The target is the Mu-like prophage FluMu N-terminal domain-containing protein from Mesorhizobium.

Target sequence: MSAMKAVSVLISVRVAQEGNVHGREIIKGTDDEIPEEMFESLAKAGYVEAIASGKKGKKTKPSADEAREAMIADLGALSDDELAGIIKAEKITVDAADSRDAVLGKIADARIAAQA

Starting nanobody, numbered sequentially along the chain: QVQLVESGGGLVQAGGSLRLSCAVSGRTSTAYIIGWFRQAPGKEREFVAGIRDVDDRTYVADSAKGRFTISRDNAKNSVYLQMDSLKPEDTALYYCAARSLFSGSSASDPSRYDYWGQGTQVTVSS

Co-folded model of the target and the binder:
Amino acid sequence: MSAMKAVSVLISVRVAQEGNVHGREIIKGTDDEIPEEMFESLAKAGYVEAIASGKKGKKTKPSADEAREAMIADLGALSDDELAGIIKAEKITVDAADSRDAVLGKIADARIAAQA
Amino acid sequence: QVQLVESGGGLVQAGGSLRLSCAVSGRTSTAYIIGWFRQAPGKEREFVAGIRDVDDRTYVADSAKGRFTISRDNAKNSVYLQMDSLKPEDTALYYCAARSLFSGSSASDPSRYDYWGQGTQVTVSS
Repeated sequence: MSAMKAVSVLISVRVAQEGNVHGREIIKGTDDEIPEEMFESLAKAGYVEAIASGKKGKKTKPSADEAREAMIADLGALSDDELAGIIKAEKITVDAADSRDAVLGKIADARIAAQA
Repeated sequence: QVQLVESGGGLVQAGGSLRLSCAVSGRTSTAYIIGWFRQAPGKEREFVAGIRDVDDRTYVADSAKGRFTISRDNAKNSVYLQMDSLKPEDTALYYCAARSLFSGSSASDPSRYDYWGQGTQVTVSS
């Protein structure tokens, strides 16, 4: 089983994938993981570069704050009727004085707490 | 597009009871608070009680607590205000109104209610 290395993809390229004779494409401008044994050749060719500790690409695992903001953005795209349905189904505590944005935050916080 | 029609007003003796009804039509979602307001001659419109359409959570003004009960019958698309222990100072024109759940202000704030009924008169004799 190959160890995986986190990389930033500089040029889209097809890389080997265990169990897939065609491999898979990794996309320019994203972060991905490749087998460590492939890293030096792809990096020498300019297709990837290592993700240094403390540096993060746009597609790395988000922080807790970024994950919460992503949840809120997804909820914000819903209609008011859809949000009301979530409030009822998930038993979210909201007040009449809560703005729409405050309600989105409360739903996200409740979902995060349910994961813990 | 939400329409509200009040009924059930009338003349009642002090200490008596009355039930107001609000028929709600034109609604396509449950993202509303339905509220009752009242206005006596020479006074400002006053919040009495409200109910959240989605989950029946209620809001009751201090002046009405213990005497008035708000409820909803989803099958009849109606909201009710049960008024008990009525006093002459309860005499007013009673309005049903609807606001968005997400208006961002107190349930008692009439400026956040976009839809209003025509009102039903309640007169409590001494």

All structures, and all judgments of whether a change strengthened, weakened or preserved binding, were computed rather than measured.

## Trial 1: R27T/A31K/S105G

R27T/A31K/S105G yielded a binder predicted to grip the target far more firmly than the starting design. In CDR1, Ala31 had rested against target Asp80. The longer, positive Lys31 kept that contact and formed a salt bridge with target Asp81. In CDR3, Ser105 had only grazed the target, whereas Gly105 made a backbone-to-backbone hydrogen bond with target Ala97. Position 27 had no steady contact before or after.

Elsewhere, binder Asp53 gained a salt bridge with target Lys88, while binder Arg57 lost a hydrogen bond. Better charge pairing plausibly helped, but no substitution was tested alone. All three were carried forward.

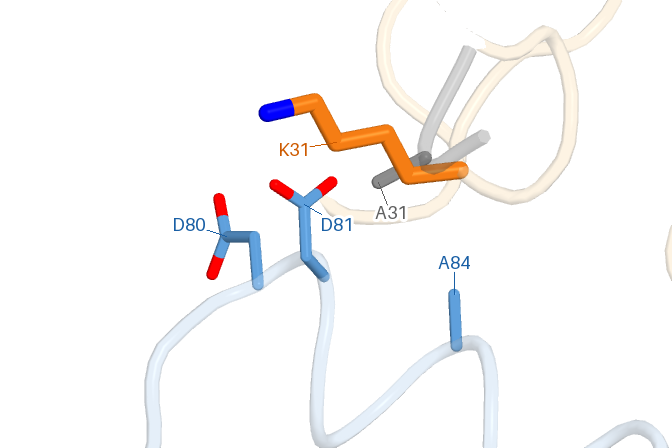
A31K beside target Asp80, Asp81 and Ala84, with the old side chain gray, the new one orange and target residues blue. Throughout, dashed lines are the polar contacts of just the one model drawn; some don't hold up in repeat predictions, and the text doesn't count them.

## Trial 2: F102I

With F102I, predicted binding came out far weaker than for the best design so far. Phe102, in CDR3, had nestled among target Asp80, Leu83, Ala84, Ile87, Arg100 and Val103, a largely hydrophobic patch formed by helices. The variant could not be placed reliably on the target. Isoleucine is also hydrophobic, so the patch probably needed the ring's size and shape. Phe102 stayed.

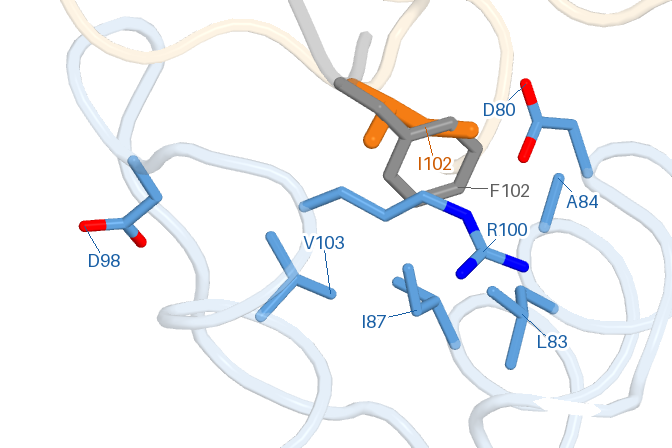
F102I overlaid on the earlier pose, near target Leu83, Ile87, Arg100 and Val103.

## Trial 3: G104W

The G104W substitution sharply reduced predicted affinity and was discarded. Gly104, in CDR3, had skimmed the target loop from Ala96 to Ser99, and no dependable binding arrangement emerged with tryptophan. Its bulky ring may have lacked room, or CDR3 may have needed glycine's backbone freedom.

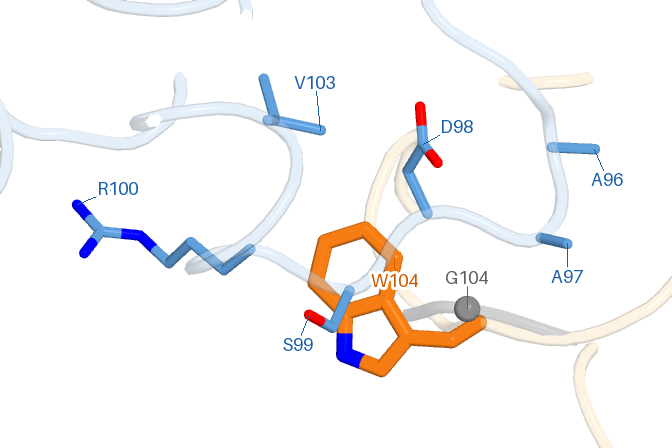
G104W overlaid on the earlier pose, near target Ala96 through Arg100.

## Trial 4: V54W/R99F/F102H

Carrying V54W/R99F/F102H, the nanobody was predicted to be a much weaker binder than the best design so far. Val54, in CDR2, had lain against target Ala84, Ile87 and Lys88, and Arg99, in CDR3, had hydrogen-bonded to the backbone of target Ala96.

The variant's placement was uncertain. Tryptophan adds bulk, phenylalanine lacks arginine's hydrogen-bond donors, and histidine is more polar than the Phe102 it replaced. Any of these could have hurt, and none was kept.

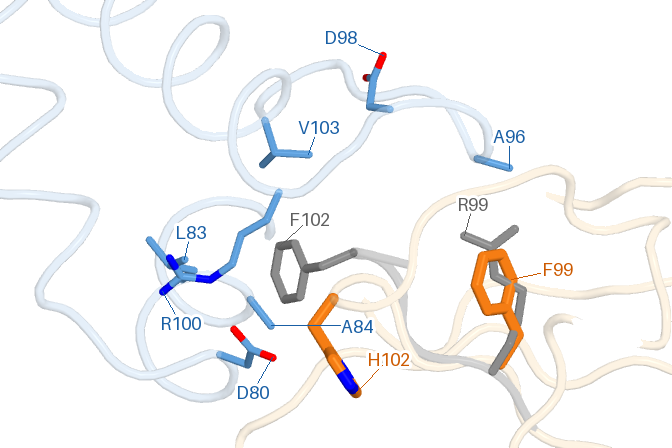
F102H and R99F overlaid on the earlier pose, near target Leu83, Ala96 and Val103.

## Trial 5: Y59F/L101T/F102I

The Y59F/L101T/F102I mutant was expected to bind far less avidly than the best design so far, and was dropped. Binder Tyr59 had leaned on target Ala96, while binder Leu101 had brushed target Ile87, Val94 and Asp98. No convincing complex emerged. Because F102I alone had been so damaging, this trial said little about the other two substitutions.

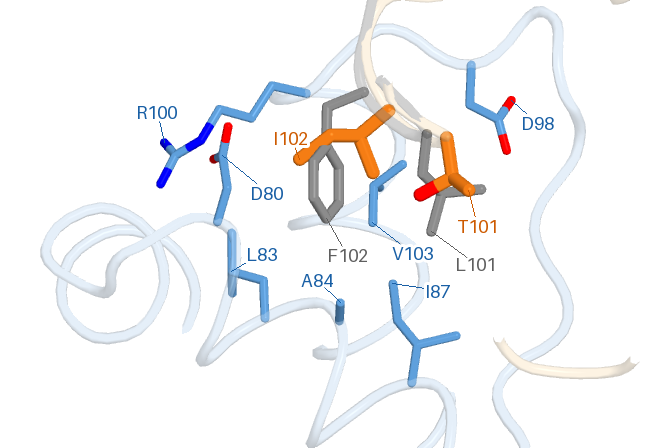
F102I and L101T overlaid on the earlier pose, near target Leu83, Ile87 and Asp98.

## Trial 6: S100N/D114E

S100N/D114E gave a binder modelled to hold the target more firmly than the best design so far. In CDR3, Ser100 had scarcely reached target Asp80, but the longer Asn100 hydrogen-bonded to it. Binder position 114 made no lasting contact with either side chain.

Hydrogen bonds also appeared from binder Ser29 to target Asp81, and from binder Arg52 and Arg57 to the target loop's backbone, although Arg57 lost its salt bridge with target Asp95. Asn100 offered a plausible explanation, but its effect was not isolated. Both substitutions were carried forward.

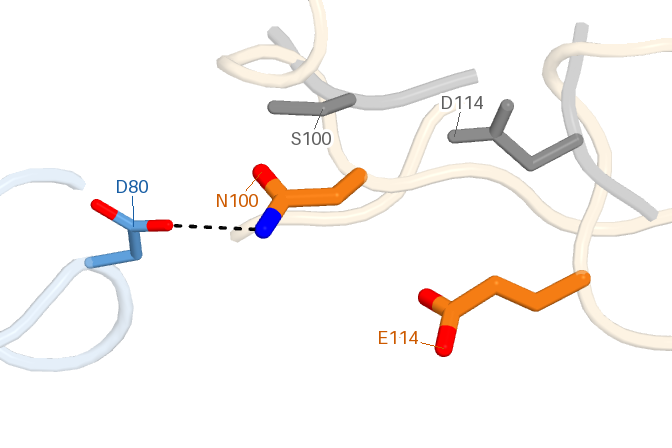
S100N and D114E, shown with target Asp80.

## Trial 7: D55A

With D55A, computed binding was far weaker than for the best design so far. Asp55, in CDR2, had made only glancing contact with target Val94, yet the variant had no trustworthy placement. The contacts did not explain this. Aspartate often stabilizes turns, so it may have supported the shape of CDR2. Asp55 was retained.

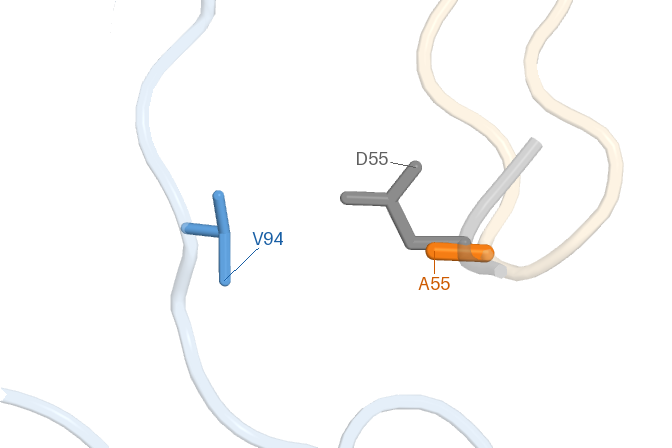
D55A overlaid on the earlier pose, near target Val94.

## Trial 8: S29N

The S29N substitution reduced predicted affinity and was not kept. The hydroxyl of Ser29, in CDR1, had hydrogen-bonded to target Asp81, whereas Asn29 found no steady partner. Binder Arg52 also lost its bond to the backbone of target Asp95, while binder Arg99 gained one to target Ala96. Asparagine can donate hydrogen bonds too, so serine's shorter reach probably suited this spot better.

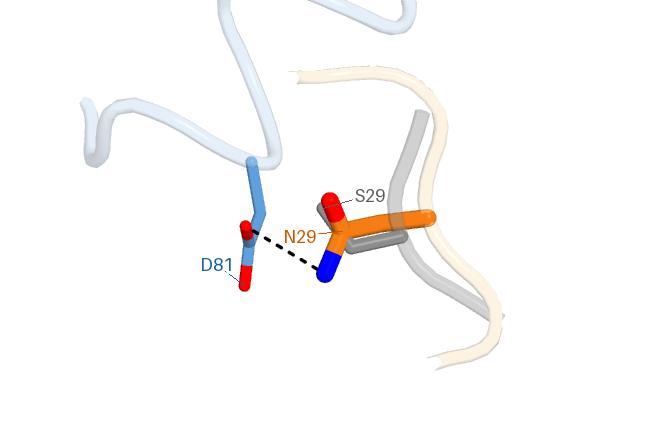
S29N beside target Asp81.

## Trial 9: S29I

Carrying S29I, the nanobody was predicted to be a far weaker binder than the best design so far. Ile29 likewise lost the bond to target Asp81, and neighboring binder Thr30 shifted from target Lys88 to Ala84. A branched, nonpolar side chain cannot replace a hydroxyl and may also have displaced CDR1, which could explain the larger penalty. Ser29 stayed.

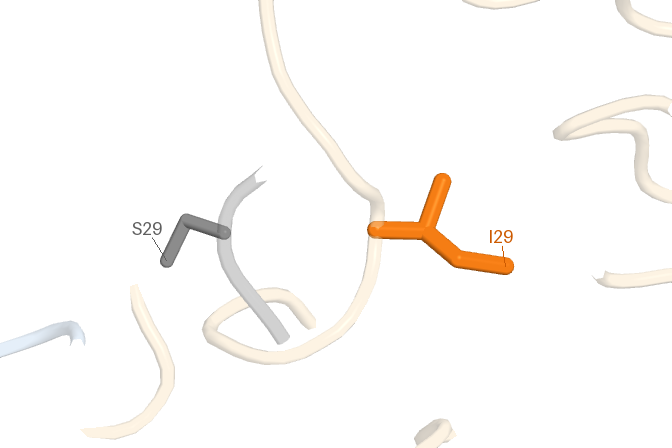
S29I, with the old binder overlaid on the new pose.

## Trial 10: T30S/F102H

The T30S/F102H mutant was expected to bind much less avidly than the best design so far, and was set aside. Binder Thr30 had rested on target Lys88, and binder Phe102 on the hydrophobic patch. The new complex was too uncertain to interpret. Earlier trials cast suspicion on losing Phe102, although this pair did not separate the effects.

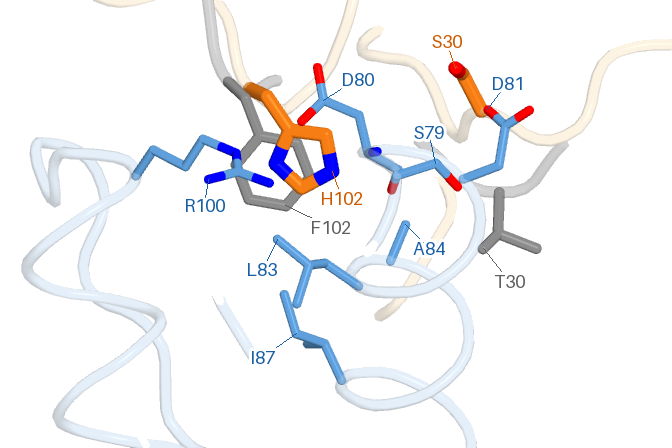
F102H and T30S overlaid on the earlier pose, near target Asp80, Leu83, Ala84 and Ile87.

## Trial 11: S29R/D55G/R57M

S29R/D55G/R57M produced a binder predicted to grip far less firmly than the best design so far. Arg57, in CDR2, had hydrogen-bonded to the backbone of target Val94 and lain along Asp95 and Ala96. Methionine's side chain cannot donate that bond, and binder Ser29 and Asp55 had each been sensitive to replacement. With three changes and no reliable structure, the cause remained open. None was kept.

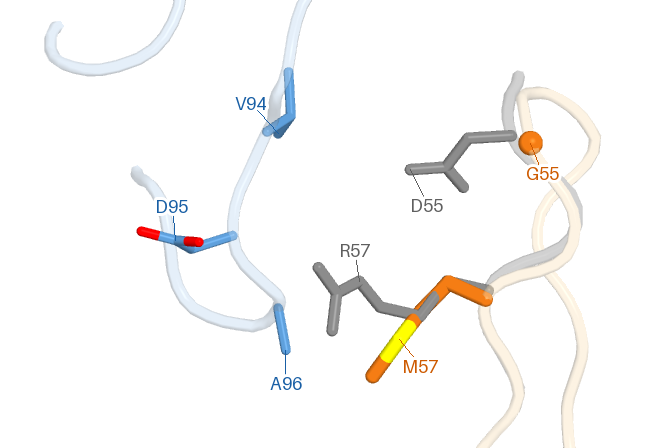
R57M and D55G overlaid on the earlier pose, near target Val94, Asp95 and Ala96.

## Trial 12: R52Q

With R52Q, predicted binding came out stronger than for the best design so far. Arg52, in CDR2, had hydrogen-bonded to the backbone of target Val94 and Asp95. Gln52 bonded to the backbone of Val94 and Ala96 instead. Around it, binder Asp55 gained a hydrogen bond to target Val94, binder Arg57 regained its salt bridge with target Asp95, and binder Ile33 settled against target Ala96.

Glutamine is shorter than arginine, and its amide both donates and accepts hydrogen bonds. That may have matched the exposed backbone better and let its neighbors fit more closely. R52Q was carried forward.

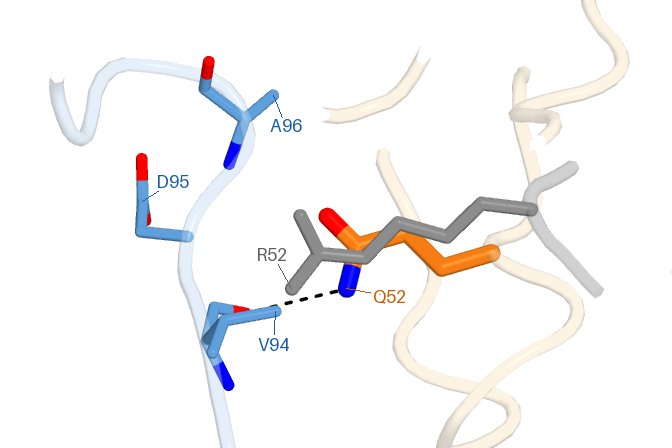
R52Q beside target Val94, Asp95 and Ala96.

## Trial 13: Y59A/G105P

The Y59A/G105P substitutions greatly reduced computed affinity and were discarded. Tyr59, in CDR2, had both pressed against target Ala96 and hydrogen-bonded to its backbone, and Ala59 did neither. Binder Pro105 gained a backbone hydrogen bond with target Ala97, but binder Arg99 lost its bond to target Ala96. Losing the tyrosine, stiffening CDR3 with proline, or both could have been responsible.

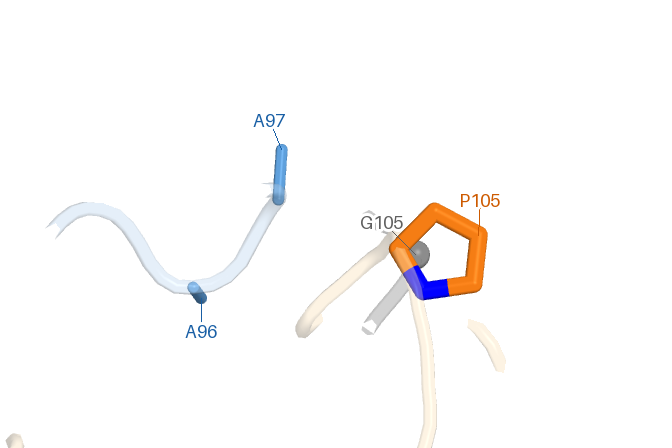
G105P beside target Ala96 and Ala97.

## Trial 14: S29A/F102L/G104S

Carrying S29A/F102L/G104S, the nanobody was modelled as a much weaker binder than the best design so far. Binder Leu102 still touched target Asp80, Leu83 and Val103, but no longer reached Ala84, Ile87 or Arg100. Binder Ala29 lost the hydrogen bond to target Asp81. Binder Ser104 gained one to the backbone of target Ala97, apparently too little to compensate. None of the three was kept.

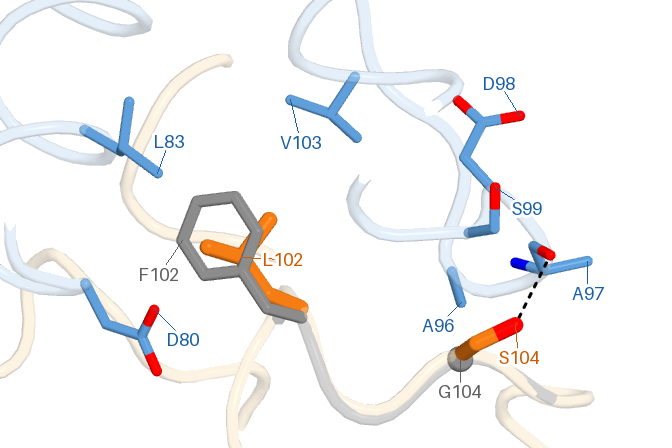
F102L and G104S near target Asp80, Leu83, Ala97 and Val103.

## Trial 15: T30S/S106D

The T30S/S106D mutant was expected to bind about as avidly as the best design so far. Lacking threonine's methyl group, binder Ser30 only brushed target Ala84 and Lys88, and binder position 106 had no steady contact either way. The packing of Thr30 on target Lys88 therefore seemed dispensable, pointing again to F102H in trial 10. The pair was not adopted.

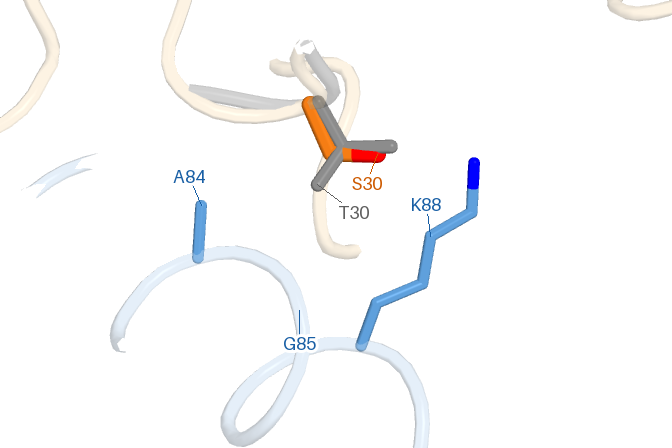
T30S beside target Ala84, Gly85 and Lys88.

## Trial 16: R57K

R57K yielded a binder predicted to grip about as firmly as the best design so far. Binder Lys57 gave up arginine's packing against target Asp95 but preserved the salt bridge, suggesting that either positive side chain could serve. Arg57 stayed.

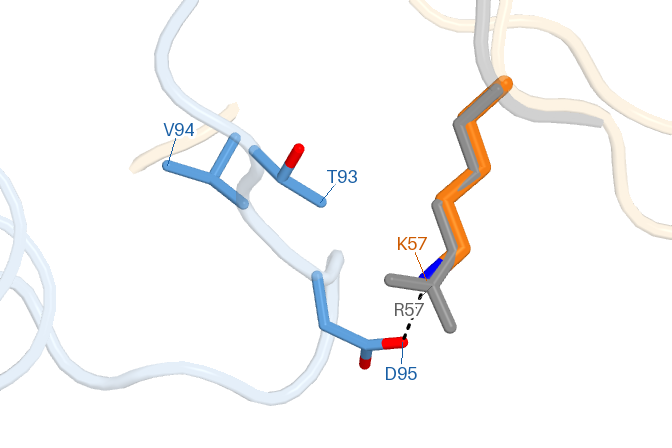
R57K beside target Thr93, Val94 and Asp95.

## What this target wants from a binder

The best design overall came from trial 12 and carried R27T/A31K/R52Q/S100N/S105G/D114E. It was predicted to bind far more strongly than the starting design, with a confidently modelled interface.

Final sequence: QVQLVESGGGLVQAGGSLRLSCAVSGTTSTKYIIGWFRQAPGKEREFVAGIQDVDDRTYVADSAKGRFTISRDNAKNSVYLQMDSLKPEDTALYYCAARNLFSGGSASDPSRYEYWGQGTQVTVSS

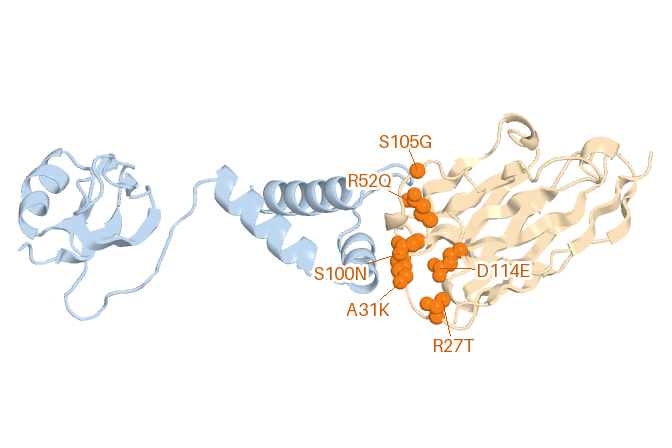
The final complex, with the target pale blue, the binder pale orange and side chains that differ from the start as orange spheres.

On the target's helices, the predictions favored phenylalanine at binder position 102, covering the patch around target Leu83, Ile87 and Val103. Nearby they favored complementary polar groups: binder Ser29 and Lys31 for target Asp81, binder Asn100 for target Asp80, and binder Asp53 for target Lys88. Of those four binder residues, only Ser29 was tested by itself.

Along the target loop from Val94 to Ala96, they favored side chains that hydrogen-bond to exposed backbone, namely binder Gln52, Asp55, Tyr59 and Arg99, though the last two were changed only in combinations. A positive charge at binder position 57 suited target Asp95.

The predictions argued against asparagine or nonpolar residues at binder position 29, removing the aspartate at 55, and tryptophan's bulk at 104. Most consistently, they disfavored designs that traded Phe102 for an aliphatic or more polar side chain.